Target, the Receptor L-domain domain-containing protein from Lentisphaerota (the sequence may be one domain of it): MNKLKVSKNGKTNINISNKSLTVLEGCPQEVTGAFDCSGNSLTSLQGSPEKVGGGYNCFFNKLTSLEGSPETINGEFSCHNNQLTTLEGGPKVVVGTYSCSANNLTTLKGSPEKIGKDFYCHYNKLTSLNGCPTEVGGDFFCFENSIAFTEKEIRSICKVKGRVRVS
Starting binder, a minibinder of 80 residues: MRRFLRRLERRKPKNLKEAGKLIRKDFREFSKEFELTESELEDALNDFTRYFNYTGLKDPEEFKKQYKELREEIDEYEER

Computed backbone of the complex, before any changes:
């Protein structure tokens, strides 16, 4: 497993992307840099590091659950292109962008209350914004869902500093 | 912030393959001139992911390929 890389800053990243993994096994409890398990066949994040000091990528898997993810992500959290029906069990704090696009979400339950940068929930099956963050520090993308939401609806429940894209 | 995304938006690459090549070229040129922070290294990946989302998630297999190539260049930079 090619999992350790020491950066010039002394931080350790773990890249186990594209390894045909079906389970996370042998991960350290803490990753001081980024953790990337994207492009595998994971159905859950059980076995994940408990602490990740940078971004966390789990996109392009077969996730049906975010259980096992760290509670705090000090960068981007990307779970796009999975089979999630809920965001429950996921991180509660995301300092950067939170991307959950291209899943099977019907609501936003399990989202962090505040997202530091962008929030992407497009290409889901949303019929309501229940669970939506109350604050997004960047752009809010919410197009191509089961119903068409309006920018006014989103801004009525979420303080969005950037653009709101509904189409 | 969003340095690589702004260049992609200005240049309007025809597809994700061209977008990926452009962002890797921009990364290489930026990294020759500056000692990059961890945040700046992640900005390249974040900007490319944002670009993919802007284009409506078209061609996810090409995105996966180009993302992998960009990650490898960043990893190589960090090893030097």
């Amino acid at each position: 497993m090619n999992k350790l890389k020491v950066s010039k800053n002394g931080k350790t990243n773990i890249n186990i992307s594209n390894k045909s993994l079906t389970v996370l096994e042998g991960c350290p409890q803490e990753v001081t840099g980024a953790f990337d398990c994207s492009g595998n066949s994971l159905t859950s994040l059980q076995g994940s590091p408990e602490k990740v000091g940078g971004g966390y990528n789990c996109f392009f898997n077969k996730l049906t659950s975010l259980e096992g993810s760290p509670e705090t992500i000090n960068g981007e959290f990307s779970c796009h292109n999975n089979q999630l029906t809920t965001l429950e069990g996921g991180p509660k704090v995301v300092v950067g962008t939170y991307s959950c696009s291209a899943n099977n979400l019907t609501t936003l339950k399990g989202s962090p209350e505040k997202i530091g940068k962008d929030f992407y929930c497009h290409y889901n099956k949303l019929t309501s914004l229940n669970g939506c963050p109350t604050e997004v520090g960047g752009d809010f993308f919410c197009f191509e869902n089961s119903i068409a939401f309006t920018e006014k609806e989103i801004r009525s429940i979420c303080k969005v500093k950037g653009r709101v894209r509904v189409s | 912030m969003r340095r690589f995304l702004r260049r992609l938006e200005r240049r309007k690459p025809k597809n994700l393959k061209e977008a990926g090549k452009l962002i890797r070229k921009d990364f290489r040129e930026f990294s020759k001139e500056f000692e990059l922070t961890e945040s700046e290294l992640e900005d390249a990946l974040n900007d490319f992911t944002r670009y993919f989302n802007y284009t409506g998630l078209k061609d996810p297999e090409e995105f996966k390929k180009q993302y992998k190539e960009l990650r490898e260049e960043i990893d190589e930079y960090e090893e030097r």

Structures and binding changes alike are a computational model's predictions; none of them has been observed in an experiment.

The site on the target combines strands and loops. At one end, Lys5, Ser7, Asn13, Asn15 and Asp36 lie in strands and offer a polar, partly charged surface, with Lys8 in a loop beside them. In the middle, the loop residues Phe59 and Phe60 form an aromatic patch, with Asn57, Glu76, Ser78 and His80 around it. At the other end, loops present Ser99, Ser101, Ala102, Tyr120, His122 and Tyr123 next to two acids, Asp118 and Asp139, with the basic residues Lys117, Arg163 and Arg165 close by.

The starting binder meets this surface mainly with its third and fourth helices. From helix 3, Arg50 forms salt bridges with the target's Asp118 and Asp139, and Asn53 hydrogen-bonds to Ser101 and His122. In the loop that follows, Leu57 rests on His122 and Tyr123. From helix 4, Pro60, Phe63 and Lys64 cover Phe60, Tyr67 reaches Phe59 and Asn57, and Arg71 pairs with Asp36. Arg2, near the binder's start, also pairs with Asp118 and Asp139. Each round below tests a change on the parent, the best design so far.

For the p.Leu36Ala variant, binding to the target probably persists unchanged, and the parent stays as it is. Residue 36 sits in the binder loop leading into helix 3. Neither the leucine nor the smaller alanine makes a lasting contact with the target. Trimming a side chain that the target does not feel would be expected to matter little, which fits the result.

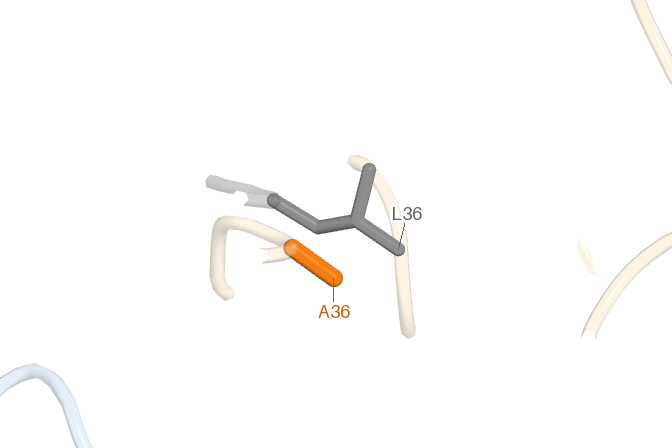
Close-up of p.Leu36Ala, with the old side chain in gray and the new one in orange; target residues are blue in these views, but none is close enough to be drawn here. Here and below, any dashes link polar atoms that lie close in one sampled model; only those that persist from model to model count as bonds in the text.

With p.Thr49Ile, the binder is predicted to hold the target much more firmly, so this variant becomes the parent. Residue 49 lies on helix 3, facing the middle of the site. The threonine only grazes the target's Ser78 and His80, whereas the isoleucine settles against Phe59. Binder Tyr54 also gains contact with Tyr120. A likely reason for the large gain is that a bigger, fully apolar side chain suits an aromatic neighbor better than a small polar one.

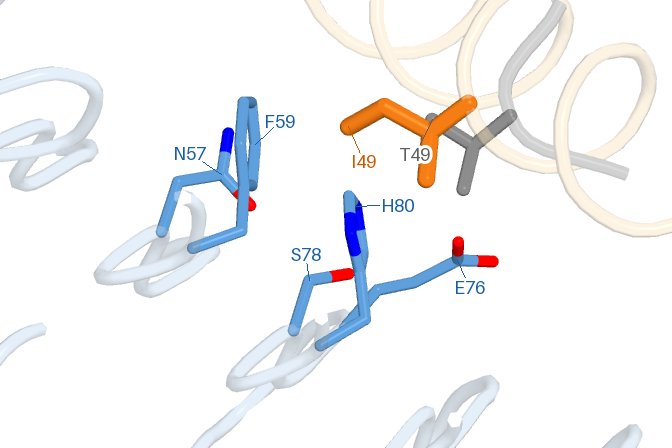
Close-up of p.Thr49Ile beside the target's Asn57, Phe59, Glu76, Ser78 and His80.

One would expect the p.Leu57Glu variant, compared with the parent, to bind the target far more weakly; the parent is kept. Residue 57 is in the loop between helices 3 and 4. The leucine touches the target's Ser101, Ala102, His122 and Tyr123. The glutamate keeps Tyr123 and gains a hydrogen bond to Ser101, but loses its packing on the others. Elsewhere, binder Arg2 comes near Arg163, a like charge. The new hydrogen bond probably does not repay the loss of apolar contact.

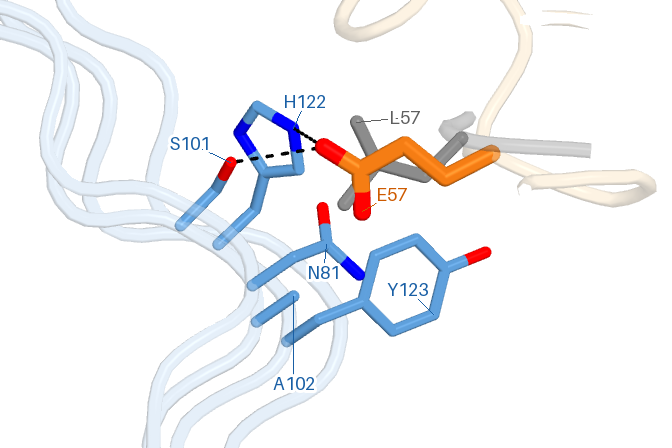
Close-up of p.Leu57Glu beside the target's Asn81, Ser101, Ala102, His122 and Tyr123.

Here is the predicted call for p.Glu78Phe: binding is flat, and the parent is unchanged. Residue 78 is near the end of helix 4, over the target's strands. The glutamate lies against Ser7 and hydrogen-bonds to Asn13; the phenylalanine lies against both residues without a hydrogen bond. Added contact may roughly offset the lost polar interaction. The aromatic ring brings no predicted advantage here, where its neighbors are small and polar.

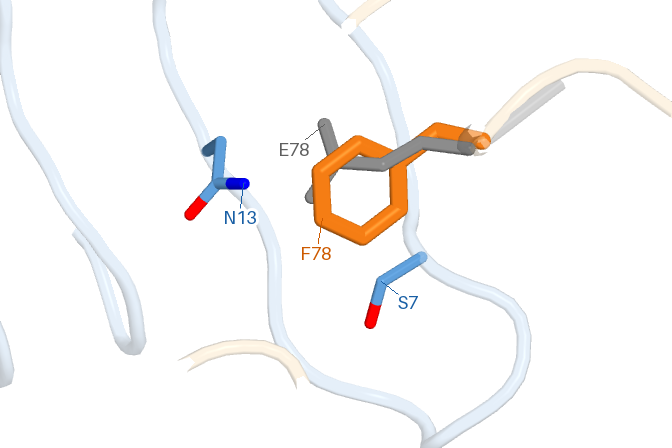
Close-up of p.Glu78Phe beside the target's Ser7 and Asn13.

Checked in silico, p.Arg2Lys looks like a wash, and the parent carries on without it. Residue 2 is in the loop at the binder's start, near the target's acids. In the parent, the arginine pairs with Asp118; the lysine pairs with both Asp118 and Asp139. Binder Glu35 also forms a salt bridge with the target's Lys8. The simplest reading is that either basic side chain serves here, because both supply the positive charge that the acids call for.

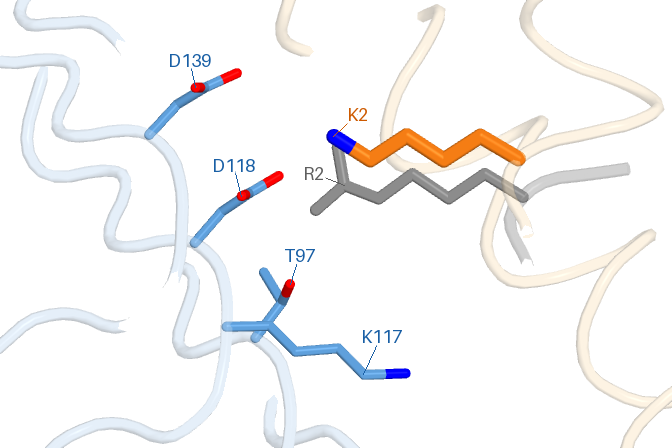
Close-up of p.Arg2Lys beside the target's Thr97, Lys117, Asp118 and Asp139.

For the p.Phe52Leu variant, binding to the target probably deteriorates sharply, so the parent stands. Residue 52 is on helix 3, where the phenylalanine covers the target's Phe60 and His80. The leucine, although still apolar, makes no lasting contact with either. Greasiness alone therefore seems insufficient: the position appears to need the size and flat face of an aromatic ring to meet its two ring-bearing neighbors.

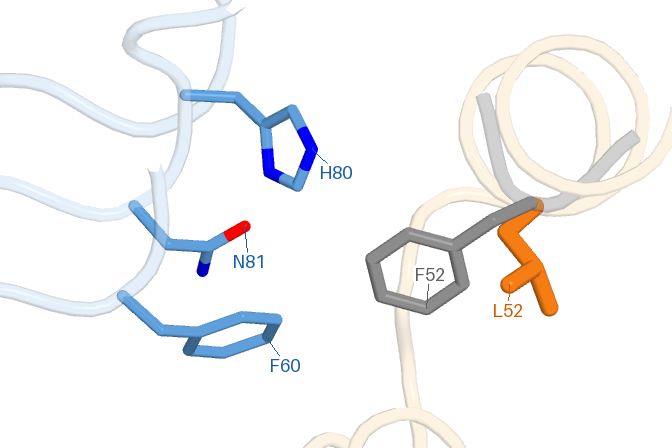
Close-up of p.Phe52Leu beside the target's Phe60, His80 and Asn81.

With p.Tyr77Arg, the binder is predicted to hold the target just as firmly as before, and the parent does not change. Residue 77 is close to the end of helix 4. The tyrosine packs against the target's Lys8, and its backbone hydrogen-bonds to the same residue. The arginine loses both contacts and sets one positive charge near another. These contacts alone would suggest a loss, so the flat result implies that this edge position carries little of the binding.

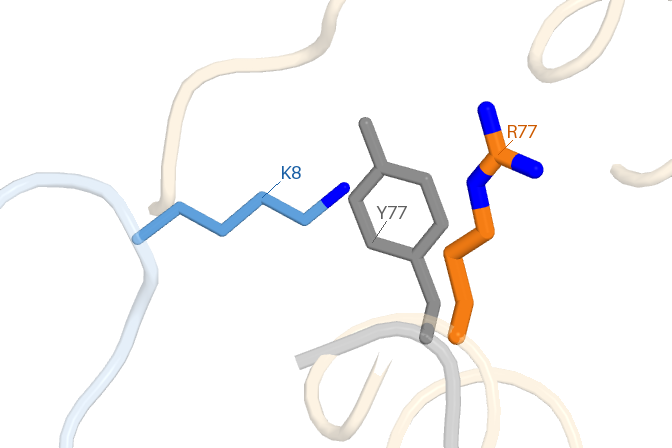
Close-up of p.Tyr77Arg beside the target's Lys8.

One would expect the p.Asn53Asp variant, compared with the parent, to bind the target far more weakly; it is not carried forward. Residue 53 is on helix 3, among the target's polar loops. The asparagine side chain hydrogen-bonds to Ser99, Ser101 and His122 and packs on Tyr120 and His122. The aspartate keeps the two serines and Tyr120 but loses its side-chain contacts with His122, though the backbone hydrogen bond there remains. Binder Tyr54 also loses contact with Tyr120 and Asp139. A neutral amide seems to suit this pocket better than a negative charge, although the contacts do not fully explain so large a fall.

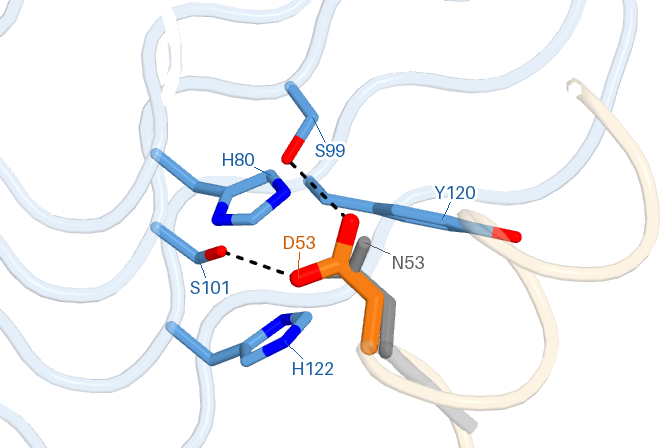
Close-up of p.Asn53Asp beside the target's His80, Ser99, Ser101, Tyr120 and His122.

Here is the predicted call for p.Glu38Tyr: binding is flat, leaving the parent as it was. Residue 38 is near the start of helix 3. The glutamate packs on the target's Lys11 and hydrogen-bonds to Asn13. The larger tyrosine spreads over Asn9, Lys11, Asn13 and Gly33, and its side chain hydrogen-bonds to the backbone of Ala34. Wider contact may be balanced by the loss of a negative charge beside a lysine. More contacts do not by themselves mean tighter predicted binding.

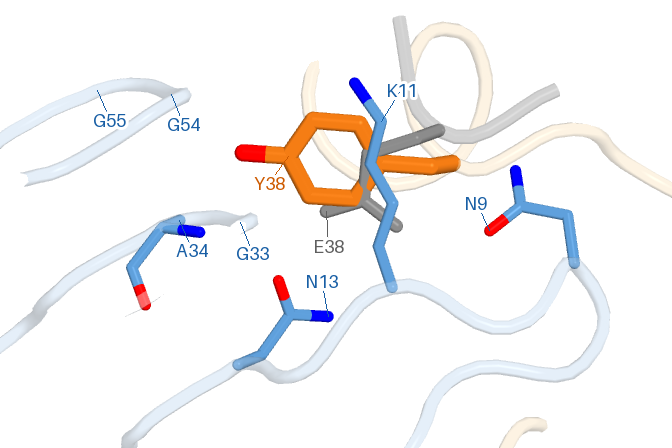
Close-up of p.Glu38Tyr beside the target's Asn9, Lys11, Asn13, Gly33, Ala34, Gly54 and Gly55.

Checked in silico, p.Ile49Arg looks like a severe downgrade for the binder, and the parent keeps its isoleucine. On paper the arginine does more: it still lies against the target's Phe59, adds Ser78 and His80, and forms a salt bridge with Glu76. Meanwhile, binder Tyr67 loses its hydrogen bond to Asp36. The likely cost is placing a charged group where an apolar side chain had met an aromatic ring, a cost that the new polar contacts do not appear to cover.

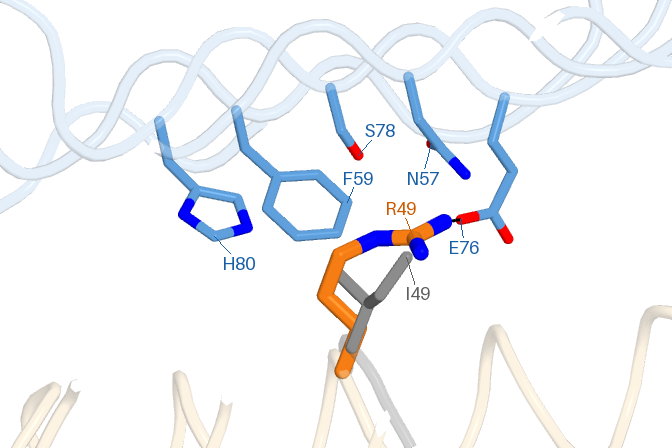
Close-up of p.Ile49Arg beside the target's Asn57, Phe59, Glu76, Ser78 and His80.

For the p.Phe52Asp variant, binding to the target probably deteriorates greatly, and the parent remains in place. The phenylalanine's contacts with the target's Phe60 and His80 all but vanish, leaving the aspartate just within reach of His80. Leu57 loses Ala102 and Tyr123, and Glu78 loses its hydrogen bond to Asn13, while Glu38 gains contact with Ser7. A short, charged side chain probably cannot replace an aromatic one here, and the disturbance extends beyond the changed residue.

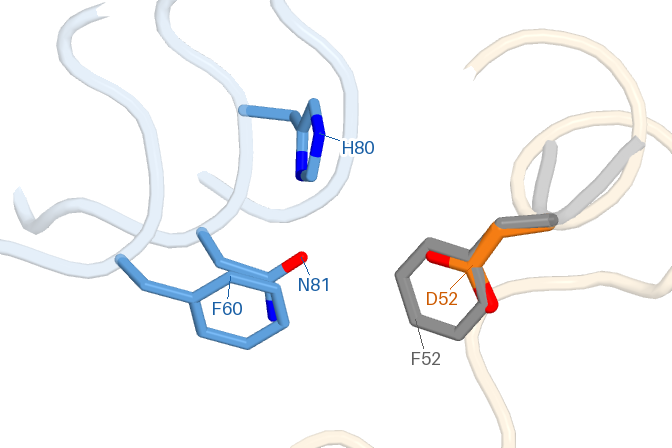
Close-up of p.Phe52Asp beside the target's Phe60, His80 and Asn81.

With p.Asn46Asp, the binder is predicted to hold the target less firmly, so the parent is retained. Residue 46 is on helix 3 and packs on the target's Glu76. The aspartate is almost the same size and stays in the same place, but now sets a negative charge beside that glutamate. Repulsion between like charges is the natural inference. Arg2 also comes near Arg163, which may contribute.

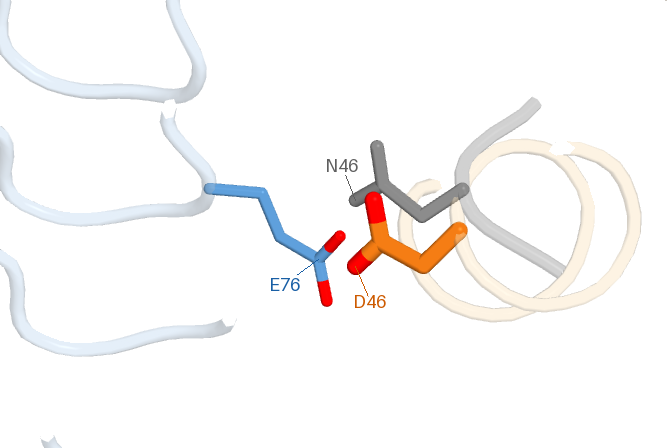
Close-up of p.Asn46Asp beside the target's Glu76.

One would expect the p.Arg71Glu variant, compared with the parent, to bind the target more weakly; the parent goes on unaltered. Residue 71 is on helix 4, where the arginine packs on the target's Asn15 and forms a salt bridge with Asp36. The glutamate hydrogen-bonds to Asn15 and Ser17 but faces Asp36 with a matching negative charge. Asp75 and Glu78 lose hydrogen bonds to Asn15 and Asn13, while Glu35 gains a salt bridge with Lys8 and Glu38 touches Ser7. Turning attraction into repulsion at Asp36 probably outweighs the gains.

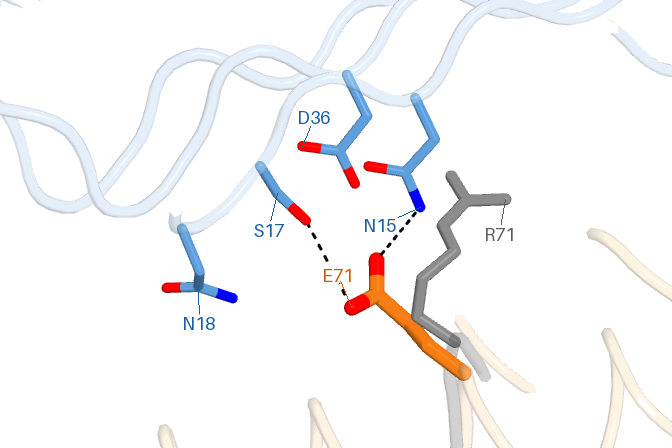
Close-up of p.Arg71Glu beside the target's Asn15, Ser17, Asn18 and Asp36.

Here is the predicted call for p.Arg50His: binding is down, and the parent is kept. Residue 50 is on helix 3. In the parent, the arginine forms a salt bridge with the target's Glu76 while sitting near the like-charged Lys117. The histidine hydrogen-bonds to Glu76 and Tyr120 and packs on Thr97 and Tyr120, and Glu35 gains a salt bridge with Lys8. Losing the arginine's full positive charge beside Glu76 is a plausible cause, despite the wider set of contacts.

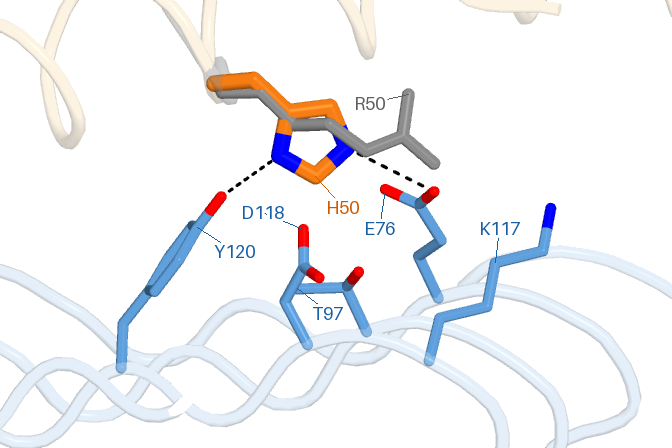
Close-up of p.Arg50His beside the target's Glu76, Thr97, Lys117, Asp118 and Tyr120.

Checked in silico, p.Tyr54Arg looks like an upgrade for the binder and becomes the new parent. Residue 54 is near the end of helix 3. The tyrosine packs on the target's Tyr120 and Phe141 and hydrogen-bonds to Asp139. The arginine keeps both aromatic contacts and forms salt bridges with Asp118 and Asp139; the backbone hydrogen bond to Arg165 also persists. Pairing with two acids probably outweighs the nearness of Arg163. Glu35 gains a salt bridge with Lys8, while Asn53, Tyr77 and Glu78 each lose a contact.

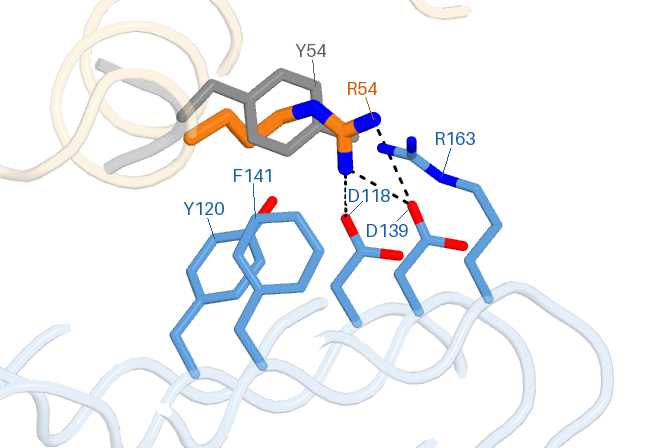
Close-up of p.Tyr54Arg beside the target's Asp118, Tyr120, Asp139, Phe141 and Arg163.

For the p.Ile49Gln variant, binding to the target probably deteriorates sharply, and the parent keeps both Ile49 and Arg54. The glutamine still packs on the target's Phe59, adds His80, and hydrogen-bonds to Asn57, Ser78 and His80. Phe63 loses its contact with Phe59, and Arg50 is no longer near Lys117. As with threonine and arginine at this position, a polar side chain seems a poor substitute for an apolar one, even when it finds partners.

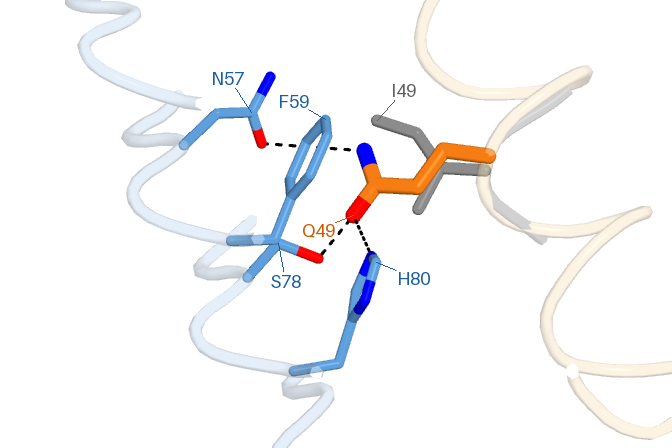
Close-up of p.Ile49Gln beside the target's Asn57, Phe59, Ser78 and His80.

The best design overall is therefore the starting binder with p.Thr49Ile/p.Tyr54Arg, predicted to bind far more strongly than the start: MRRFLRRLERRKPKNLKEAGKLIRKDFREFSKEFELTESELEDALNDFIRYFNRTGLKDPEEFKKQYKELREEIDEYEER

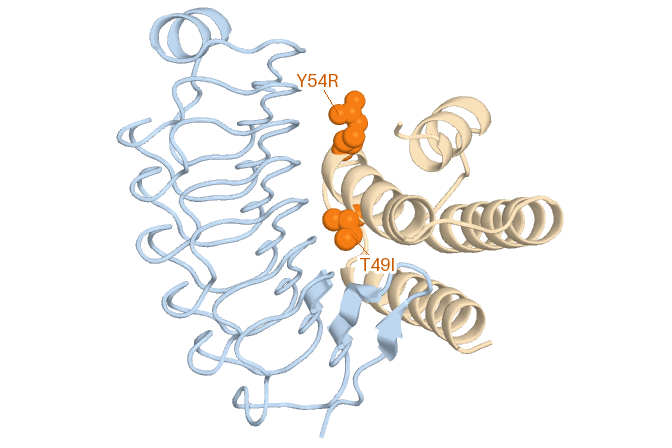
The whole final complex, with the target in pale blue, the binder in pale orange, and the side chains that differ from the start as orange spheres.

What this target wants, as far as the predictions go, is a binder whose helix 3 matches each stretch of the site in kind. At the center, they favor an apolar side chain at 49 against Phe59 and an aromatic one at 52 against Phe60 and His80. Polar or charged replacements at 49 fare much worse even when they gain contacts, and at 52 even leucine falls short. Leu57 is best left apolar against the loop around His122 and Tyr123, at least in preference to glutamate.

Around that core, charge matters. The predictions favor positive side chains facing the target's acids: arginine at 54 near Asp118 and Asp139, at 50 near Glu76, and at 71 near Asp36, with arginine or lysine equally acceptable at 2. Neutral asparagine is preferred to aspartate at 46, beside Glu76, and at 53, among the serines and His122, though the reason at 53 is less certain. Positions 36, 38, 77 and 78 tolerate the single changes tried, so they look like places to adjust other properties rather than to seek affinity. Above all, the predictions advise against placing negative charge beside the target's acids, or trading a good apolar contact for a handful of new hydrogen bonds.